# Mutating a nanobody against ThiS

The target was the thiamine biosynthesis protein ThiS from Synergistota.

Target sequence: MIRLKIRPEYADLYGVDESSVLMPSAGETIRDYVVRSGIGKEENILPVVNNRTKPWNYSFSEGDVLEIYPMAASG

Starting nanobody, numbered sequentially: QVQLQESGGGLVQAGGSLRLSCAASGNTSGISRTGWYRQAPGKEREFVAGISSSGTRYADSVKGRFTISRDNAKNTVYLQMNSLKPEDTAVYYCAAYDSVRRSNYWGQGTQVTVSS

This is the structural model for those sequences.
């Protein structure tokens, strides 16, 4: 199981939370997940896996914790 | 590729000010967004401030005290931190998004310590 944590700053800005999006799956890349999930646009997201930044083509391993931060200002 | 280097951290008394810099080097023409994040010991990392062509955004805990800005000629983003509190003590990281290469870059962090 992959755990998802949407940071409050991102949740407030874009109106989403863990209950309103599809969950990530092991073996899936971060980019593919973001495209299908309803969580938002790539350019608005700084993804962090297990407290480290990962490239967008990183594939989730079982037990990973994905955190979603806002990447910068957007109106 | 792009390298980000933070600088300007240090020890400061409460109420004081520091300016952090996030200098980008390499092929920087695709960078469209830059943000500052921080992590205190034993705490989760949090968003602090961000800048893009669309404007700026701040975490509620720093609004009115911190200002993010960009010097395009130097490929550098600054975080001006005023009215510092001990609660601002953390390692500060910058991160950037390159929309041409669709990649994130992350700096190594700079320590800010605010003594009471």
């Amino acid at each position: 199981m992959i755990r998802l944590k949407i940071r409050p700053e991102y949740a407030d800005l874009y109106g989403v939370d863990e209950s309103s999006v599809l969950m990530p799956s092991a073996g899936e890349t971060i980019r593919d997940y973001v495209v299908r999930s309803g969580i938002g646009k790539e350019e608005n997201i700084l993804p962090v896996v297990n407290n480290r930044t990962k490239p967008w083509n990183y594939s989730f391993s079982e037990g990973d914790v994905l955190e979603i931060y806002p990447m910068a200002a957007s109106g | 590729q792009v390298q980000l280097q933070e600088s300007g951290g240090g020890l400061v008394q409460a109420g004081g000010s520091l300016r952090l810099s996030c200098a980008a080097s390499g092929n920087t023409s695709g960078i469209s967004r830059t943000g500052w994040y921080r992590q205190a010991p034993g705490k989760e990392r949090e968003f602090v401030a961000g800048i893009s062509s669309s404007g700026t955004r701040y975490a509620d805990s720093v609004k009115g005290r911190f200002t993010i800005s960009r010097d395009n000629a130097k490929n550098t983003v600054y975080l001006q931190m005023n009215s510092l509190k001990p609660e601002d003590t953390a390692v500060y990281y910058c991160a950037a998004y390159d929309s041409v290469r669709r990649s994130n870059y992350w700096g190594q962090g700079t320590q800010v310590t605010v003594s009471s």

All structures and effects on binding described here were computed, not measured in the lab.

## A95->S and A96->D

This double mutation in CDR3 scored below the starting design, the initial reference. Binder A95 had rested against target L46, while A96 only grazed target M71. The variant could not be placed reliably. Polar groups may suit these hydrophobic neighbors poorly, but neither mutation was tested alone.

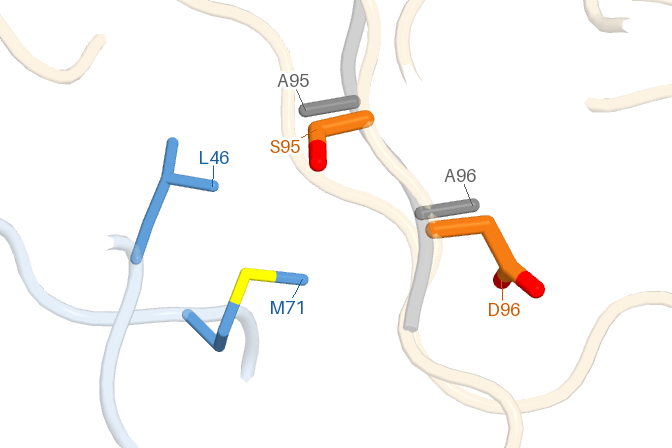
A95->S and A96->D near target L46 and M71, with old side chains gray, new ones orange and target residues blue. Each close-up shows one of several predicted models, with close polar atoms joined by dashes; only those that persist from model to model count as bonds in the text.

## R57->Y

R57->Y in CDR2 was predicted to be beneficial and became the reference. Both side chains lay against target L13 and A73, but an aromatic ring probably suited that nonpolar patch better than a flexible cation. Elsewhere, binder N104 and W106 left target L46, and W106 gained a hydrogen bond to target T53 and contact with K54 and P55.

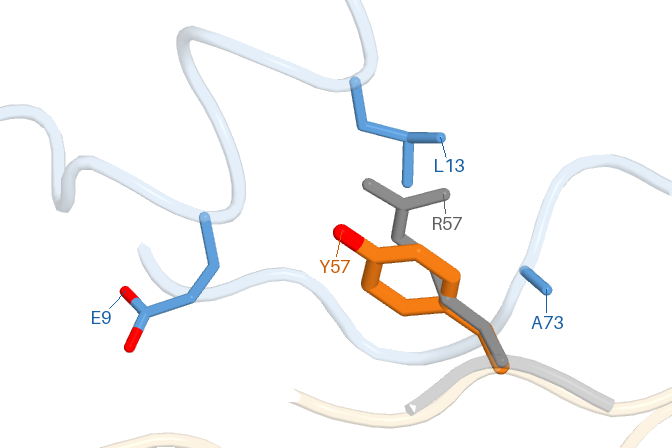
R57->Y with target E9, L13 and A73.

## S52->F

The predicted effect of S52->F in CDR2 was negative. Serine had only brushed target A72 and A73, whereas F52 reached target L13 and P70 through A73, with a backbone hydrogen bond to A73. These extra contacts did not explain the result, although accommodating the ring may have shifted the binder unfavorably.

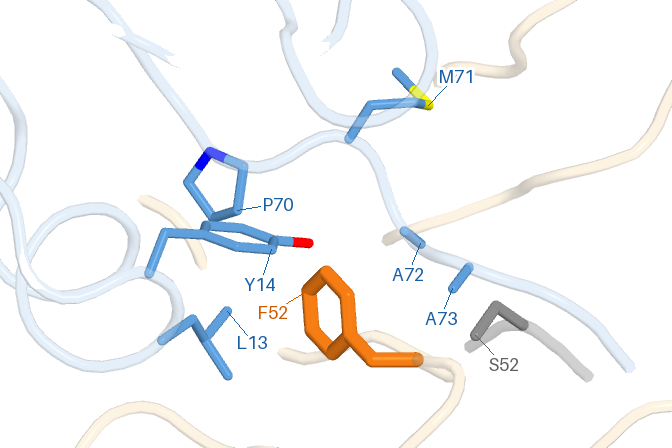
S52->F near target L13, Y14 and P70 through A73, with the old binder laid onto the new pose.

## Y97->F and R102->Q

Together, these CDR3 mutations scored far below the reference. Binder Y97 had hydrogen-bonded to target E42, and binder R102 had formed a salt bridge with the same carboxylate. No reliable complex emerged, plausibly because the hydroxyl and the positive charge disappeared at once.

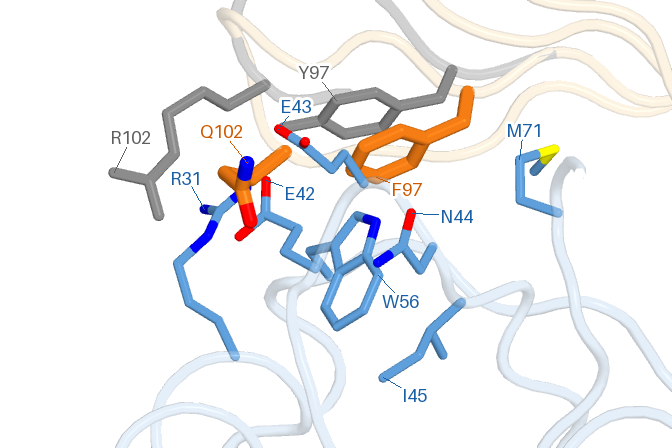
Y97->F and R102->Q on the earlier pose, near target R31, E42, E43 and M71.

## T34->M

T34->M in CDR1 was predicted to be strongly deleterious. Threonine had made only marginal contact with target M71, and the variant's binding mode was uncertain. Contacts explained little, though the longer methionine may have disturbed the nanobody's own packing.

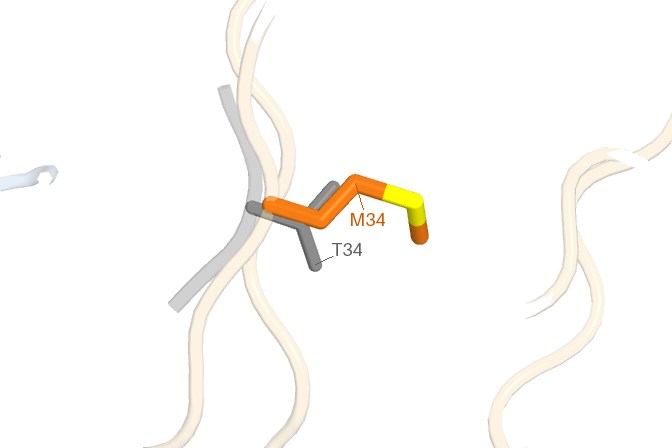
T34->M on the earlier pose, with no target residue close enough to draw.

## G55->S

G55->S in CDR2 scored above the reference and was carried forward with Y57. Glycine had no consistent partner, while serine hydrogen-bonded to the backbone of target A73. A small polar side chain probably helped secure the target's C-terminal tail.

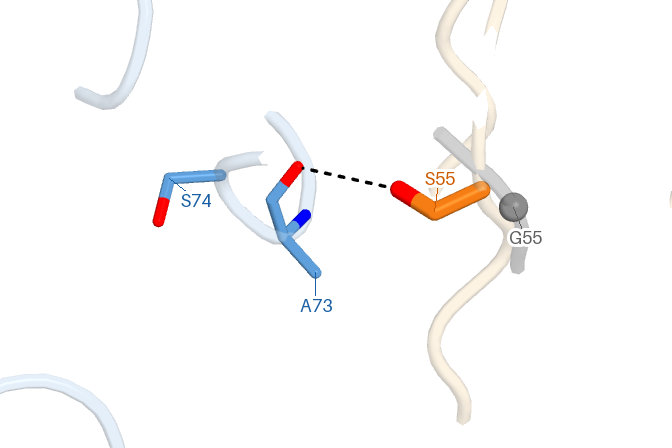
G55->S beside target A73 and S74.

## R33->N and S103->E

The predicted effect of this pair was positive, and both mutations joined the reference. In CDR1, N33 gave up arginine's salt bridge with target E43 but kept the hydrogen bond to its backbone and added one to target N44. In CDR3, S103 had scarcely reached target W56, whereas E103 lay against target P55 and W56 and hydrogen-bonded to the latter's backbone.

Binder S52 also gained a hydrogen bond to the target's A73 backbone. The new polar pairings may have outweighed the lost salt bridge, but the credit could not be divided between the mutations.

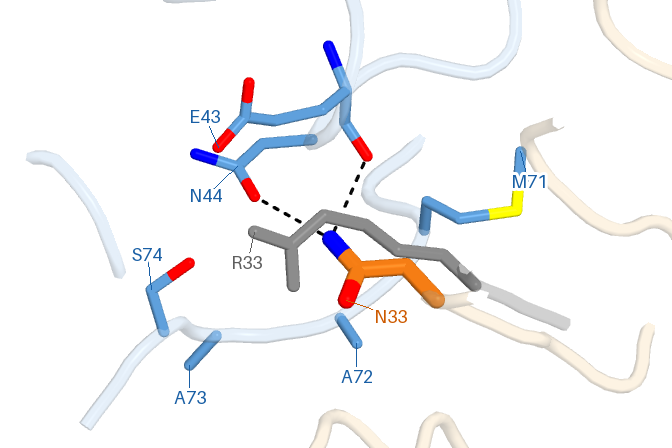
R33->N with target E43, N44 and M71 through S74.

## Y57->K

Y57->K in CDR2 scored far below the reference. Lysine still touched target L13 and reached A73, but lost tyrosine's packing and backbone hydrogen bond with target E9. It formed no salt bridge despite the acidic residues nearby. As with arginine earlier, a flexible cation seemed a poor substitute for the ring.

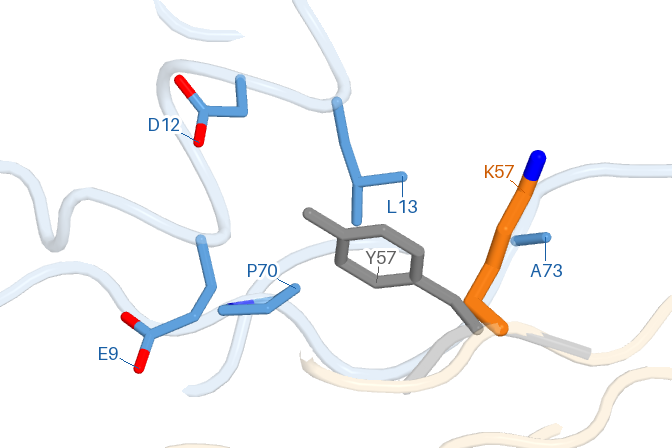
Y57->K with target E9, D12, L13, P70 and A73.

## N104->G

N104->G in CDR3 was predicted to be neutral and was not kept. Asparagine had hydrogen-bonded to the backbone of target I45 and leaned on L46, while glycine merely skimmed target W56. New contacts, from binder Y97 to target W56 and from binder W106 to target P55, may have compensated.

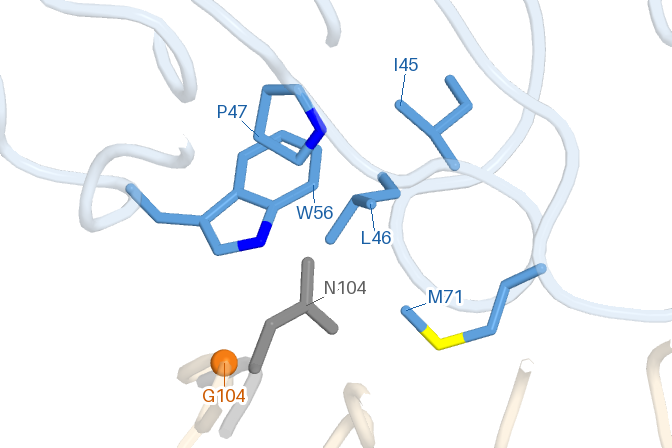
N104->G near target I45, L46 and W56.

## S52->Q

With S52->Q in CDR2, the design scored below the reference. Glutamine traded serine's hydrogen bond to the target's A73 backbone for one to S74. Binder S55 also lost its bond to target A73, and binder N33 let go of target N44 and M71. Like phenylalanine, glutamine was perhaps too large here.

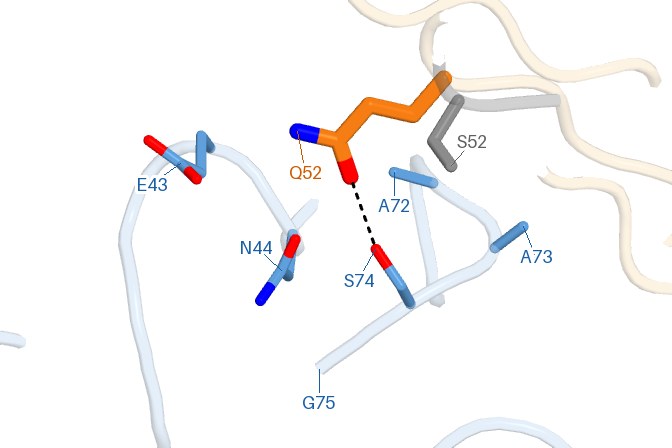
S52->Q with target E43, N44 and A72 through G75.

## N33->I

N33->I in CDR1 had a strongly negative predicted effect. Isoleucine preserved the packing against target M71 and A72, but its hydrocarbon side chain could not hydrogen-bond to the target's E43 backbone or N44. This suggested that the position needed polar contacts as well as a good fit.

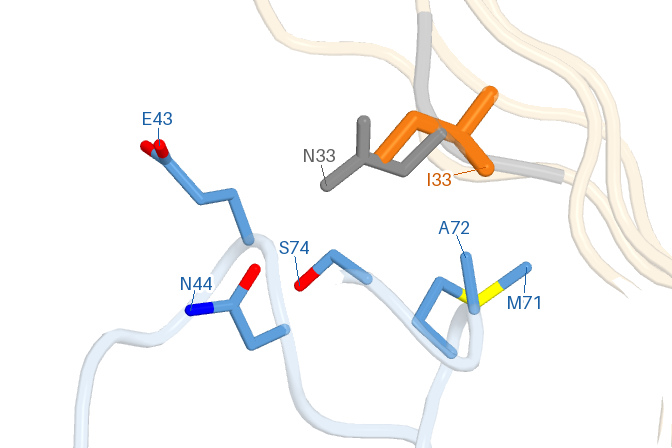
N33->I with target E43, N44, M71 and A72.

## R101->E

R101->E in CDR3 scored about level with the reference, which stayed unchanged. Neither side chain engaged the target consistently, which probably explained why even a charge reversal was tolerated.

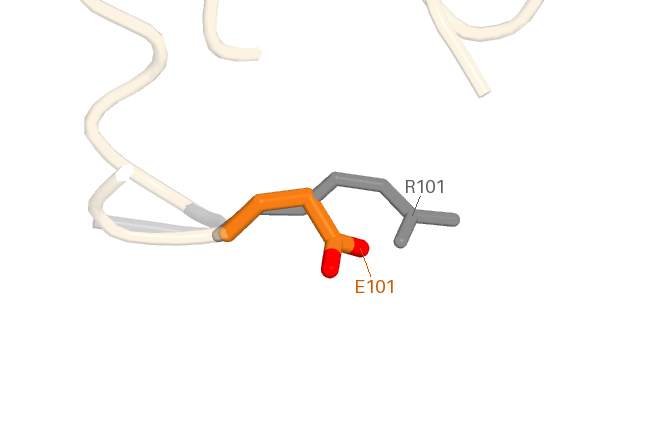
R101->E, with no target residue near enough to show.

## G35->D

G35->D in CDR1 was predicted to be highly deleterious. Glycine had sat just within reach of target M71, and the variant yielded no dependable binding mode. Aspartate likely forced bulk and charge into a tight, nonpolar space.

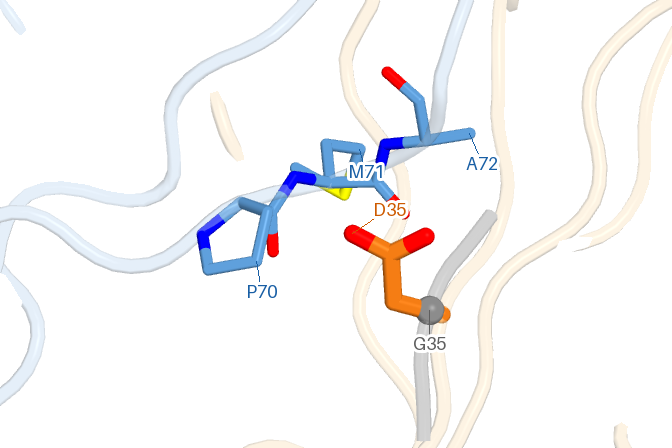
G35->D on the earlier pose, beside target P70, M71 and A72.

## S55->T

The predicted effect of S55->T in CDR2 was neutral, so serine stayed. Threonine made the same hydrogen bond to the backbone of target A73, suggesting that the hydroxyl mattered and the extra methyl was tolerated.

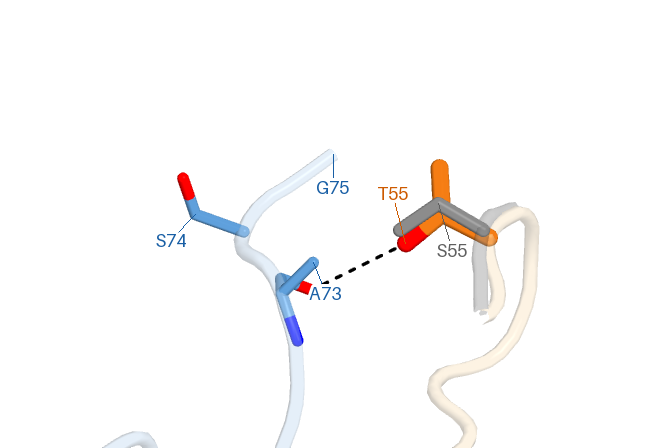
S55->T with target A73, S74 and G75.

## N104->R

N104->R in CDR3 scored far below the reference. Asparagine had fitted against target I45 and L46, but the arginine variant could not be positioned with confidence. Since glycine had been tolerated, added size or charge was a likelier cause than the loss of asparagine's contacts.

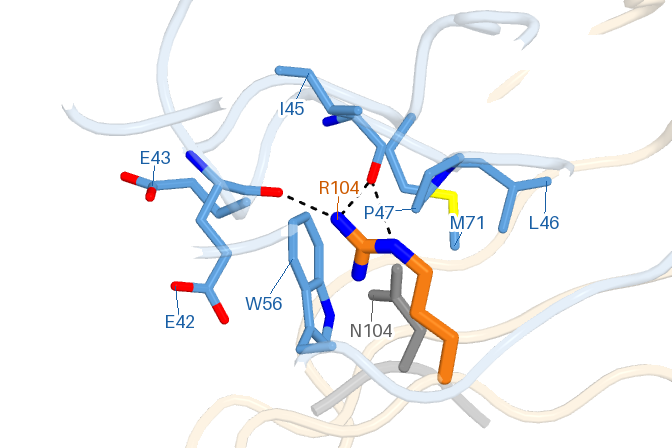
N104->R near target I45, L46, W56 and M71.

## Y97->R

Y97->R in CDR3 was predicted to be deleterious. Arginine replaced the hydrogen bond to target E42 with a salt bridge, but brought its charge close to target R31. Binder N33, S52 and Y57 also lost hydrogen bonds to the target. Repulsion and these wider losses may have outweighed the new ion pair.

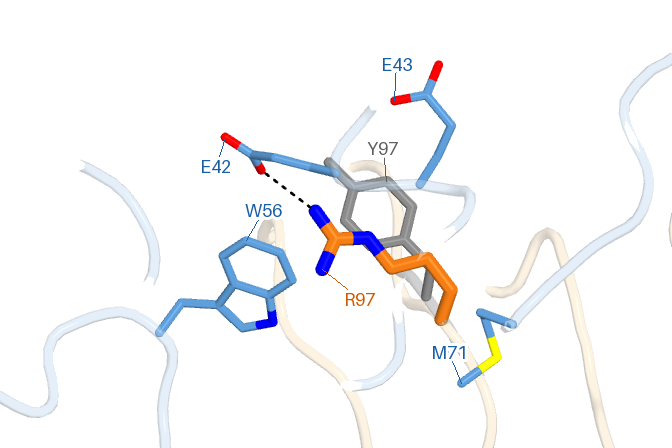
Y97->R with target E42, E43, W56 and M71.

## What ThiS wanted from a binder

The best design carried R33->N, G55->S, R57->Y and S103->E. It scored far above the start, with a confidently predicted interface.

Final sequence: QVQLQESGGGLVQAGGSLRLSCAASGNTSGISNTGWYRQAPGKEREFVAGISSSSTYYADSVKGRFTISRDNAKNTVYLQMNSLKPEDTAVYYCAAYDSVRRENYWGQGTQVTVSS

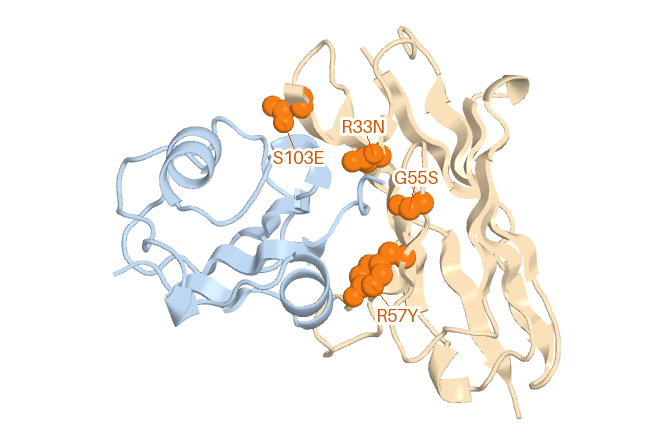
The final complex, with the target pale blue, the binder pale orange and mutated side chains as orange spheres.

The predictions favored compact polar residues around the target's tail: binder N33 reaching target E43 and N44, and S52 plus serine or threonine at 55 bonding to the target's A73 backbone. They also favored an aromatic Y57 against target E9 and L13. In CDR3, the preferred arrangement had Y97 and R102 holding target E42, with E103, tested only alongside N33, against target P55 and W56.

The framework carried much of the remaining modelled interface, although it was never mutated. Its Y37, R45 and F47 covered target L46, Y69 and P70, its E44 paired with target K5 and R7, and its W106 met target T53 and K54.

The predictions argued against larger residues at binder positions 34, 35 and 52, cations at 57, 97 and 104, isoleucine at 33, and the polar pair S95 and D96. Overall, they favored modest side chains that hydrogen-bonded to the target's backbone without displacing their neighbors.